Side-chain changes in a nanobody against cyclic pyranopterin monophosphate synthase

The surface this nanobody covers on cyclic pyranopterin monophosphate synthase is mostly helical. Alanine, leucine and valine side chains form a nonpolar patch, with charged residues, chiefly glutamates, in and around it. All structures and effects on binding described here are computed rather than measured, and may be mistaken.

Target sequence: MSGLTHFDESGRAHMVDVSEKPVTARVAVARGAVKMSAETLALVTEGRAEKGDVLGVARLAGIMGAKRTADLIPLCHPLPITKVALELTADPALPGVVVEATVKTGGQTGVEMEALTAVSVACLTIYDMVKAVEKGMEITGIRLLLKEGGKSGRFEASA

Starting nanobody: QWQLVESGGGLVQAGGSLRLSCTASGRIEDVFLIGWYRQTAGNEREWVAFILRKGETMIADSVKGRFTISRDNAKNTVYLQMNSLKPEDTAVYYCARSDAALFRRPFKLYWGQGTPVTVSS

In silico complex, binder last:
């Protein structure tokens, strides 16, 4: 089965016409993290930033990112997203913030790019709000955890 | 000027326990964070544990389950209880506190002089 994106004979990319695919329930979950020093994590979890709640703002930004994925990823189609949820968790063992996004649609293609974009934008937002404290933070581990729905069935990442 | 004075270090056998103390000249409930780092020769200081202004604690994964941090605000003192000590816990232990909790600049940490801990096998 060919993917949603094709290259013509000359190697130029073009979007696949998804209007011919059946409409099915689609779910994707993605995860990523922002690694930071323990003292920076303490600041993120304890205090309010002068510019607002870091994790709350990042959650909102991730939701916006999921909805704007077609604007950012050139060969993605706009999709009627029915749910976007982000969970942002302080993890002292990392140390850092773990970001997980769940995206659902009843559309004609999967939402893994929307979940990945949500995580990516949330991580960028954390970095942006905190960069004056620690420029060396690392956005890392962005990956798909779960894809469910459609003809290709279920994917679930290990560990 | 804030001063931090560590005590309680020394020589201990593997499997043993020590309790480190850090006494502050200023009010410890007024700082954003206060806690412990440790340093082995030739390495950068490694975070061990914090206690935050609101009383929440953070413990490094390498010592979780063996070390605990607590404070006594009346005595301006922070404690590091170290149990089940291993030779790799041998280090100079430093008390540290933050300057302020502001998102406008990098953290500035203020350090004590350190207290050596040696864990013999």
């Amino acid at each position: 089965m060919s993917g949603l994106t094709h290259f013509d004979e000359s190697g130029r990319a073009h979007m696949v016409d998804v209007s011919e695919k059946p409409v099915t329930a689609r779910v994707a979950v993605a995860r990523g993290a922002v690694k930071m020093s323990a003292e920076t994590l303490a600041l993120v979890t304890e205090g309010r930033a002068e510019k607002g709640d870091v994790l709350g703002v990042a959650r909102l930004a991730g939701i916006m990112g999921a909805k704007r994925t077609a604007d950012l990823i050139p060969l993605c189609h706009p999709l009627p997203i029915t749910k976007v949820a982000l969970e942002l968790t302080a993890d002292p063992a990392l140390p850092g913030v773990v970001v997980e996004a769940t995206v659902k649609t009843g559309g004609q293609t999967g939402v893994e790019m929307e979940a990945l974009t949500a995580v990516s934008v949330a991580c960028l937002t954390i970095y942006d709000m905190v960069k004056a404290v620690e420029k060396g933070m690392e956005i890392t581990g962005i990956r798909l955890l779960l894809k469910e729905g459609g003809k290709s069935g279920r994917f679930e990442a290990s560990a | 000027q804030w001063q931090l004075v560590e005590s309680g270090g020394g020589l201990v056998q593997a499997g043993g326990s020590l309790r480190l103390s850090c006494t502050a000249s200023g009010r410890i409930e007024d700082v954003f964070l206060i806690g412990w780092y440790r340093q082995t020769a030739g390495n950068e200081r490694e975070w061990v544990a914090f206690i935050l202004r609101k009383g929440e604690t953070m413990i490094a994964d390498s010592v979780k389950g063996r070390f605990t941090i607590s404070r006594d605000n009346a005595k301006n003192t922070v404690y590091l209880q170290m149990n089940s000590l291993k030779p790799e816990d041998t280090a100079v232990y430093y008390c540290a506190r933050s300057d302020a909790a502001l998102f406008r600049r990098p953290f500035k940490l203020y350090w004590g002089q350190g207290t050596p801990v040696t864990v013999s096998s």

Residues are numbered sequentially along each chain, not by an antibody scheme. Each variant is compared with its parent, the best design up to that point, and replaces it only if it does better.

The first variant carries F32S in CDR1, and the modelled interface deteriorates sharply. In the parent, the phenylalanine lies against target A42, L43 and E46. With serine, the nanobody has no reliable placement on the target. A small hydroxyl side chain probably leaves too much of this helix face uncovered.

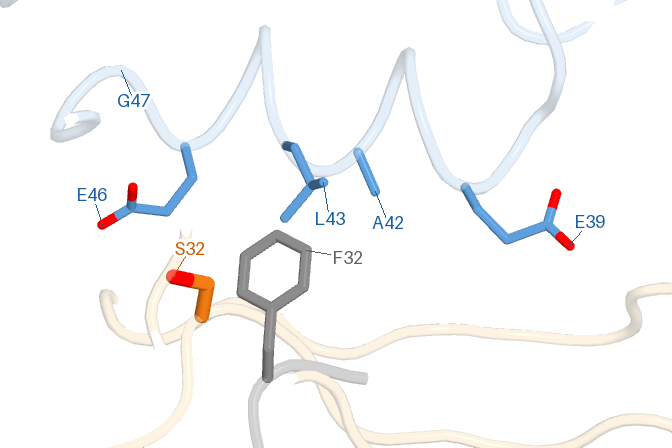
F32S beside target E39, A42, L43, E46 and G47, with the old side chain gray, the new one orange and target residues blue. In every panel, a dashed line is a polar contact in that particular model; only those that persist from model to model count as bonds in the text.

F50N, in CDR2, also brings a large deterioration. The parent's ring rests on target A38 and E39, whereas the variant gives no dependable complex. Asparagine is shorter and polar, and is likely a poor partner for an alanine methyl group and the carbon stem of a glutamate.

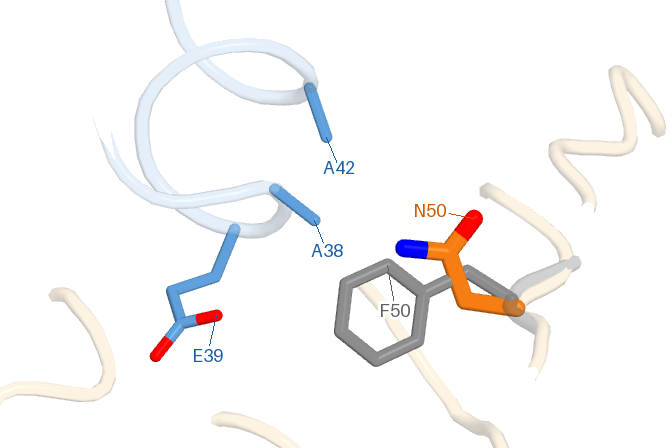
F50N laid onto the parent's pose, with target A38, E39 and A42.

With R105G in CDR3, the modelled interface deteriorates severely. The arginine only grazes target A132 and V133, yet without it the nanobody's position becomes uncertain. Such light contacts do not explain the result. Glycine allows many more backbone conformations, so an effect on loop shape is possible.

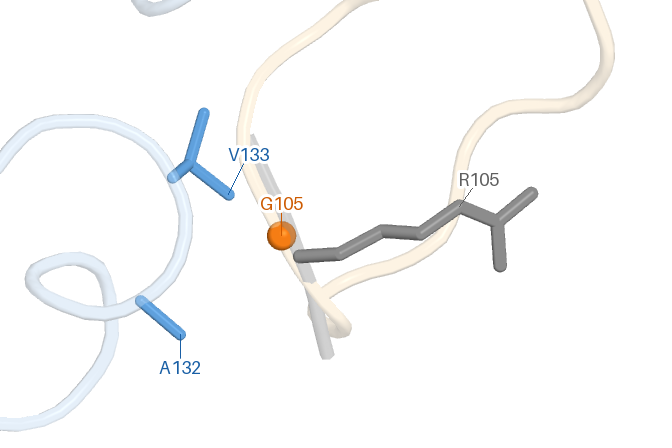
R105G near target A132 and V133.

L102G puts a glycine elsewhere in CDR3, and the modelled interface improves. The leucine brushes target L43, E50 and V133, and the glycine stays in faint contact with L43 and V133. Little packing is given up, and the loop may settle more easily without the bulky side chain. This variant becomes the parent.

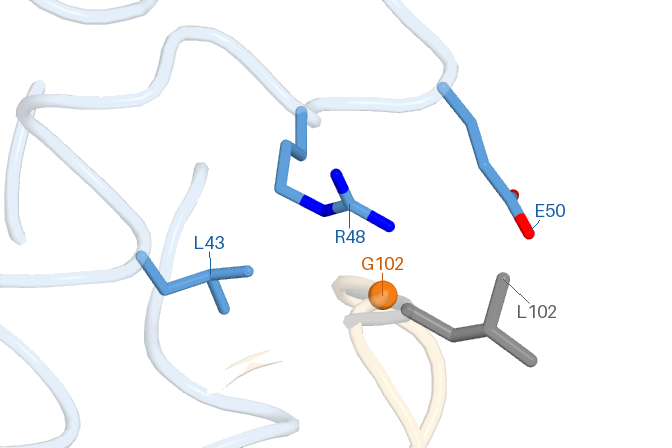
L102G near target L43, R48 and E50.

On that new parent, F50W makes the modelled interface deteriorate greatly. Phenylalanine sits against target A38 and E39, but the tryptophan variant cannot be placed with confidence. Both side chains are aromatic, which suggests that size and shape matter here as well as nonpolar character.

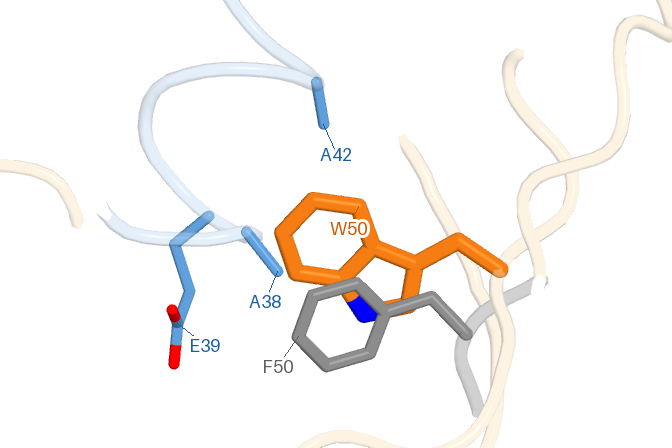
F50W with target A38, E39 and A42.

R105G is now made alongside L102G, and the modelled interface deteriorates, though less steeply than before. This time the complex is defined well enough to show glycine skimming target A132 and V133, just as arginine does. The unchanged contacts again leave the loss unexplained.

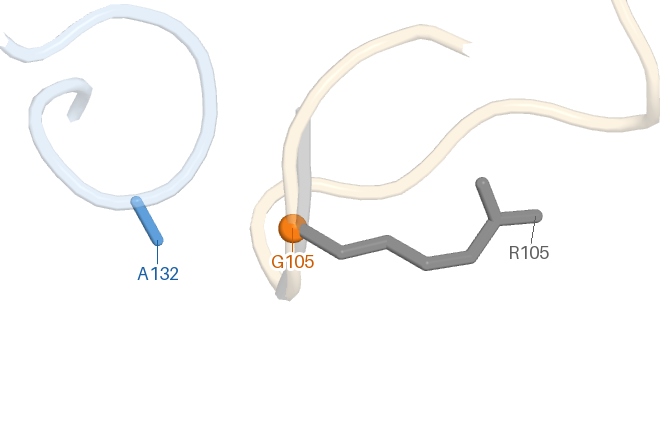
R105G beside target A132.

The modelled interface deteriorates with M58L in CDR2. Methionine reaches across target A38, L41 and A42, while leucine keeps only A42. The two are similar in volume and both nonpolar, but leucine is branched and shorter, so the likely cost is reach.

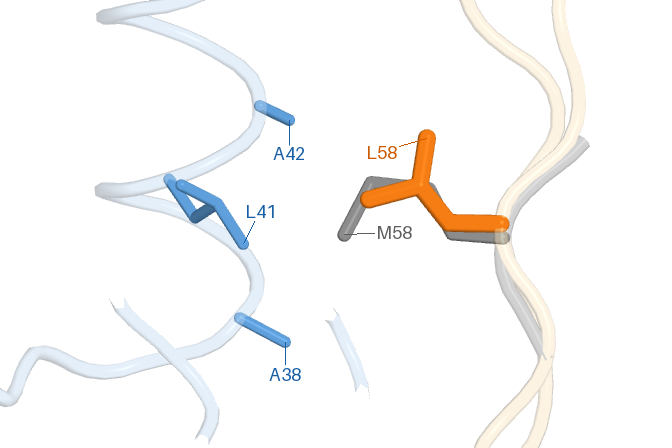
M58L with target A38, L41 and A42.

P106Y, in CDR3, causes a severe deterioration. The proline makes only glancing contact with target A132 and V133, and the tyrosine variant has no well-defined position. Those contacts offer little explanation. Proline restricts the backbone, so the change may remove a brace from the loop, or add a ring where there is no room.

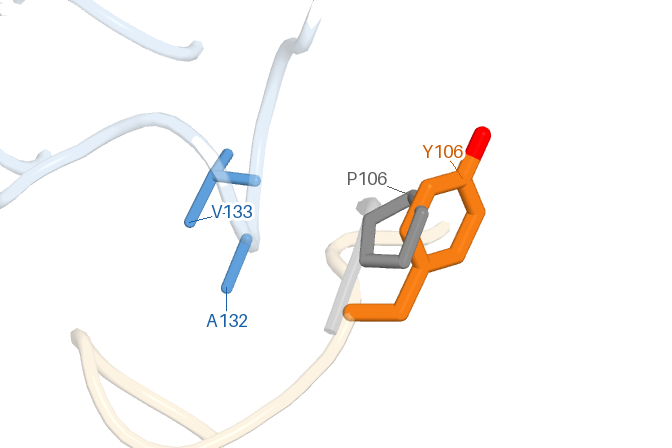
P106Y near target A132 and V133.

One residue along, F107S makes the modelled interface deteriorate sharply. The phenylalanine presses on target E39, L43 and V133, and with serine no trustworthy arrangement emerges. Serine removes both bulk and nonpolar character, and this variant alone cannot tell us which matters more.

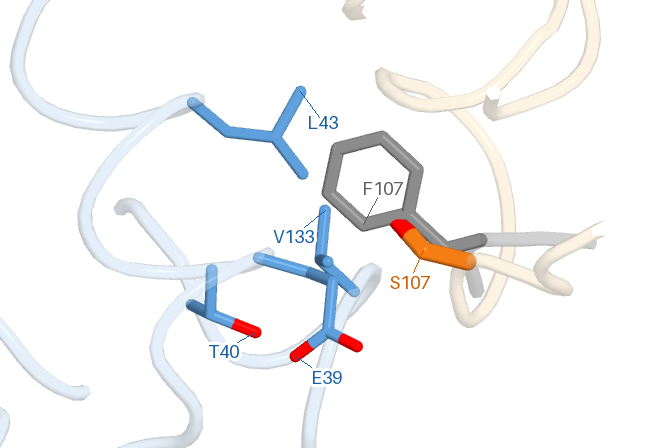
F107S with target E39, T40, L43 and V133.

A large deterioration follows R53N in CDR2. The arginine has no consistent contact with the target in the parent, yet the variant's placement is unreliable, so direct contacts do not account for the outcome. One possibility is that positive charge helps near the acidic target E46, since charges attract without touching.

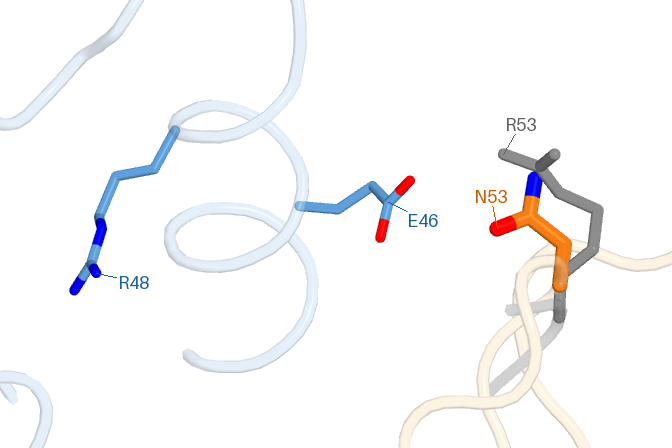
R53N with target E46 and R48.

R104Y, in CDR3, leaves the modelled interface essentially unchanged, and the parent is kept. In the starting design this arginine forms a salt bridge with target E50, but in the parent carrying L102G it merely brushes target A132. Tyrosine does the same, so there appears to be little here to lose or gain.

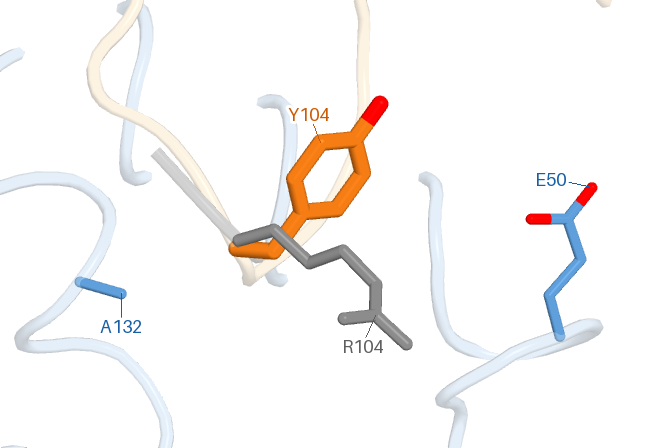
R104Y near target E50 and A132.

With L52E in CDR2, the modelled interface deteriorates heavily. The leucine lies against target A42 and E46, and the glutamate variant yields no convincing complex. The change takes nonpolar cover from the alanine and would put one negative charge beside another. Either could contribute.

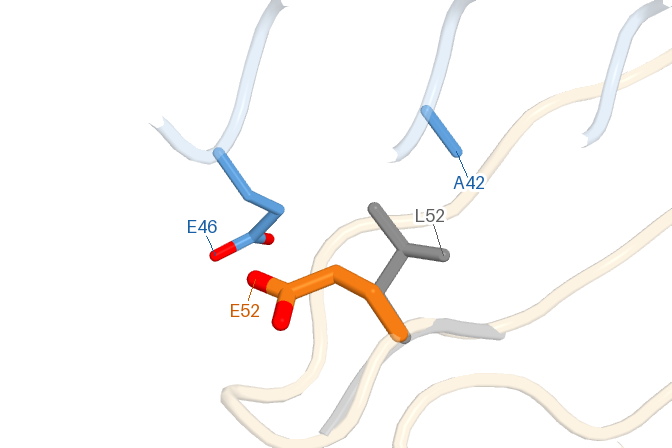
L52E laid onto the parent's pose, with target A42 and E46.

F103H, in CDR3, produces a steep deterioration. The phenylalanine nestles among target L43, V44, V54 and V130, all nonpolar, and with histidine the docking becomes uncertain. Histidine keeps a flat ring, but its nitrogens need water or hydrogen-bond partners, which this cluster probably cannot supply.

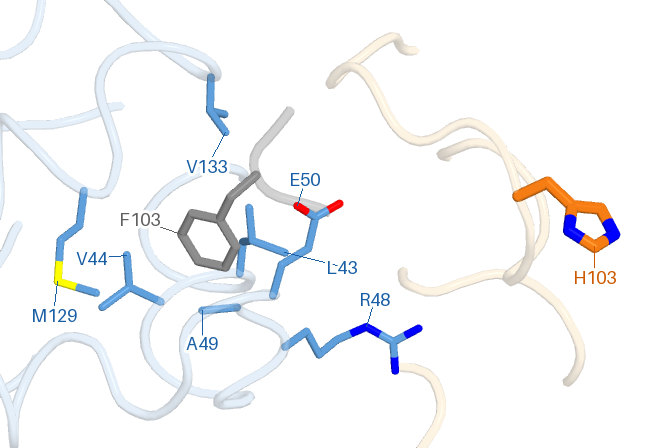
F103H laid onto the parent's pose, with target L43, V44, R48, A49, E50, M129 and V133.

With F107V, the modelled interface improves. Phenylalanine contacts target E39, L43 and V133, whereas valine packs only against E39, so the gain is not explained by added contact. Read beside F107S, the result suggests that this position needs a nonpolar side chain, and that a compact one fits more comfortably than a large ring. The parent now carries L102G and F107V.

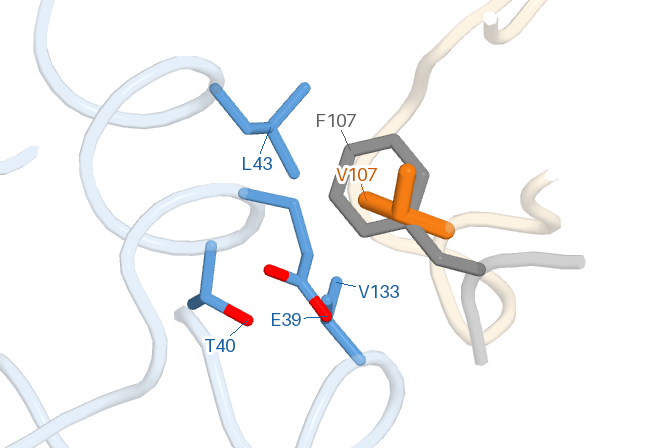
F107V with target E39, T40, L43 and V133.

F50W returns on this parent, and the modelled interface deteriorates, less drastically than on the earlier one. Tryptophan keeps the contact with target A38, adds a hydrogen bond to its backbone, and trades target E39 for A42. Elsewhere, binder V107 gains contact with target L43, while binder M58 loses target A42. The larger ring seems to compete with its neighbour, a reminder that a new hydrogen bond need not repay disturbed packing.

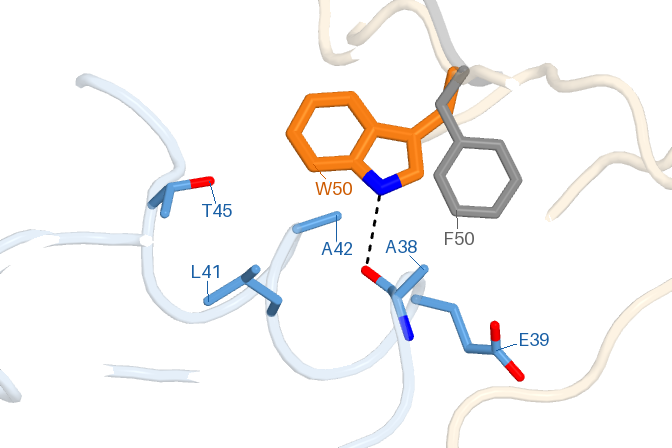
F50W with target A38, E39, L41, A42 and T45.

Back in CDR1, F32M improves the modelled interface. Methionine keeps the contacts with target L43 and E46 and gives up the one with A42. Unlike serine it retains a substantial nonpolar surface, and its flexible chain may follow the helix better than a rigid ring does. F32M joins L102G and F107V in the parent.

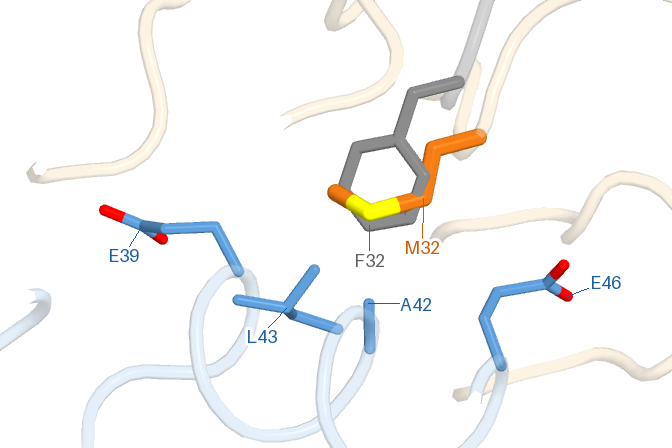
F32M with target E39, A42, L43 and E46.

The modelled interface holds about steady with F103L, which is not carried forward. In this parent, phenylalanine touches target L43, V44, V54, V130 and V133, while leucine keeps only L43 and V54. Set against F103H, this suggests that being nonpolar matters more here than being aromatic or reaching the whole cluster.

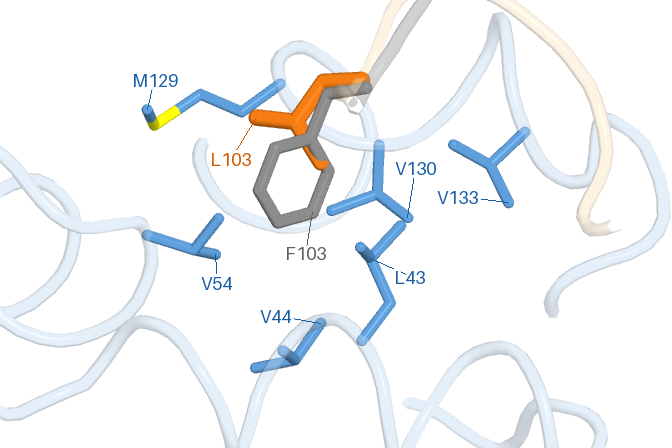
F103L with target L43, V44, V54, M129, V130 and V133.

R105L leads to a large deterioration of the modelled interface. The arginine still only skims target A132 and V133, and the leucine variant finds no reliable placement. Since leucine and glycine both do worse, glycine's flexibility cannot be the whole story. Arginine's charge or polar tip may support the loop, though the target contacts do not show how.

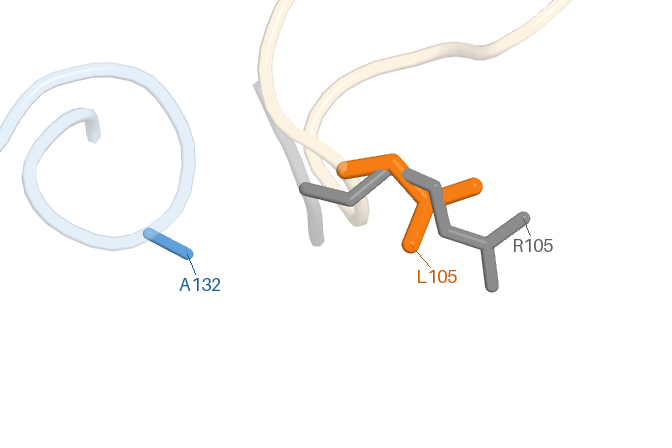
R105L beside target A132.

The best design of the series combines F32M, L102G and F107V. Its modelled interface is greatly improved over the start and is predicted with confidence. It also shows salt bridges from binder R53 to target E46 and from binder E56 to target R48. At the start, binder E56 instead sits near the like-charged target E46, and the rearrangement cannot be assigned to any one change.

Final nanobody: QWQLVESGGGLVQAGGSLRLSCTASGRIEDVMLIGWYRQTAGNEREWVAFILRKGETMIADSVKGRFTISRDNAKNTVYLQMNSLKPEDTAVYYCARSDAAGFRRPVKLYWGQGTPVTVSS

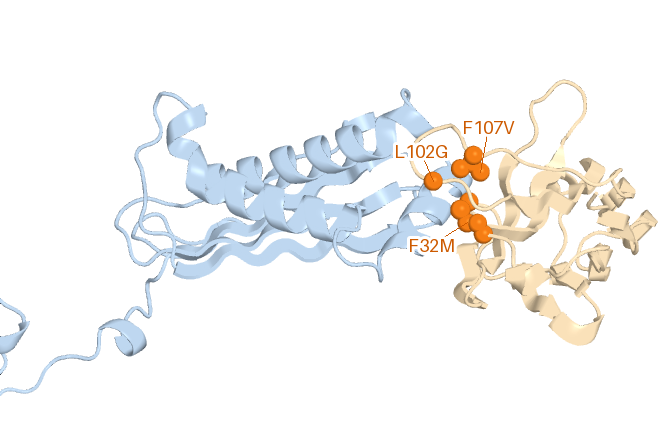
The whole final complex, with the target pale blue, the nanobody pale orange and side chains that differ from the start as orange spheres.

Against this target, the predictions favor well-fitted nonpolar cover over the helix running from A38 to E46. On the binder, that means methionine at 32, phenylalanine at 50, leucine at 52, the long reach of methionine at 58 and a compact valine at 107. Binder position 103 needs a nonpolar side chain, phenylalanine or leucine, for the cluster around target L43 and V54. Other binder contacts persist but are untested: L33 and the hydrogen-bonding Y37 meet target E39, W47 meets target A38, and D61 meets target A93.

Around that core, the predictions favor keeping binder R53 near the target's acidic edge, and a CDR3 with glycine at 102, arginine at 105 and proline at 106, while 104 accepts either arginine or tyrosine. They argue against polar replacements at binder positions 32, 50, 103 and 107, a negative charge at 52 and a larger ring at 50, and against assuming that a residue is free to change because it hardly touches the target.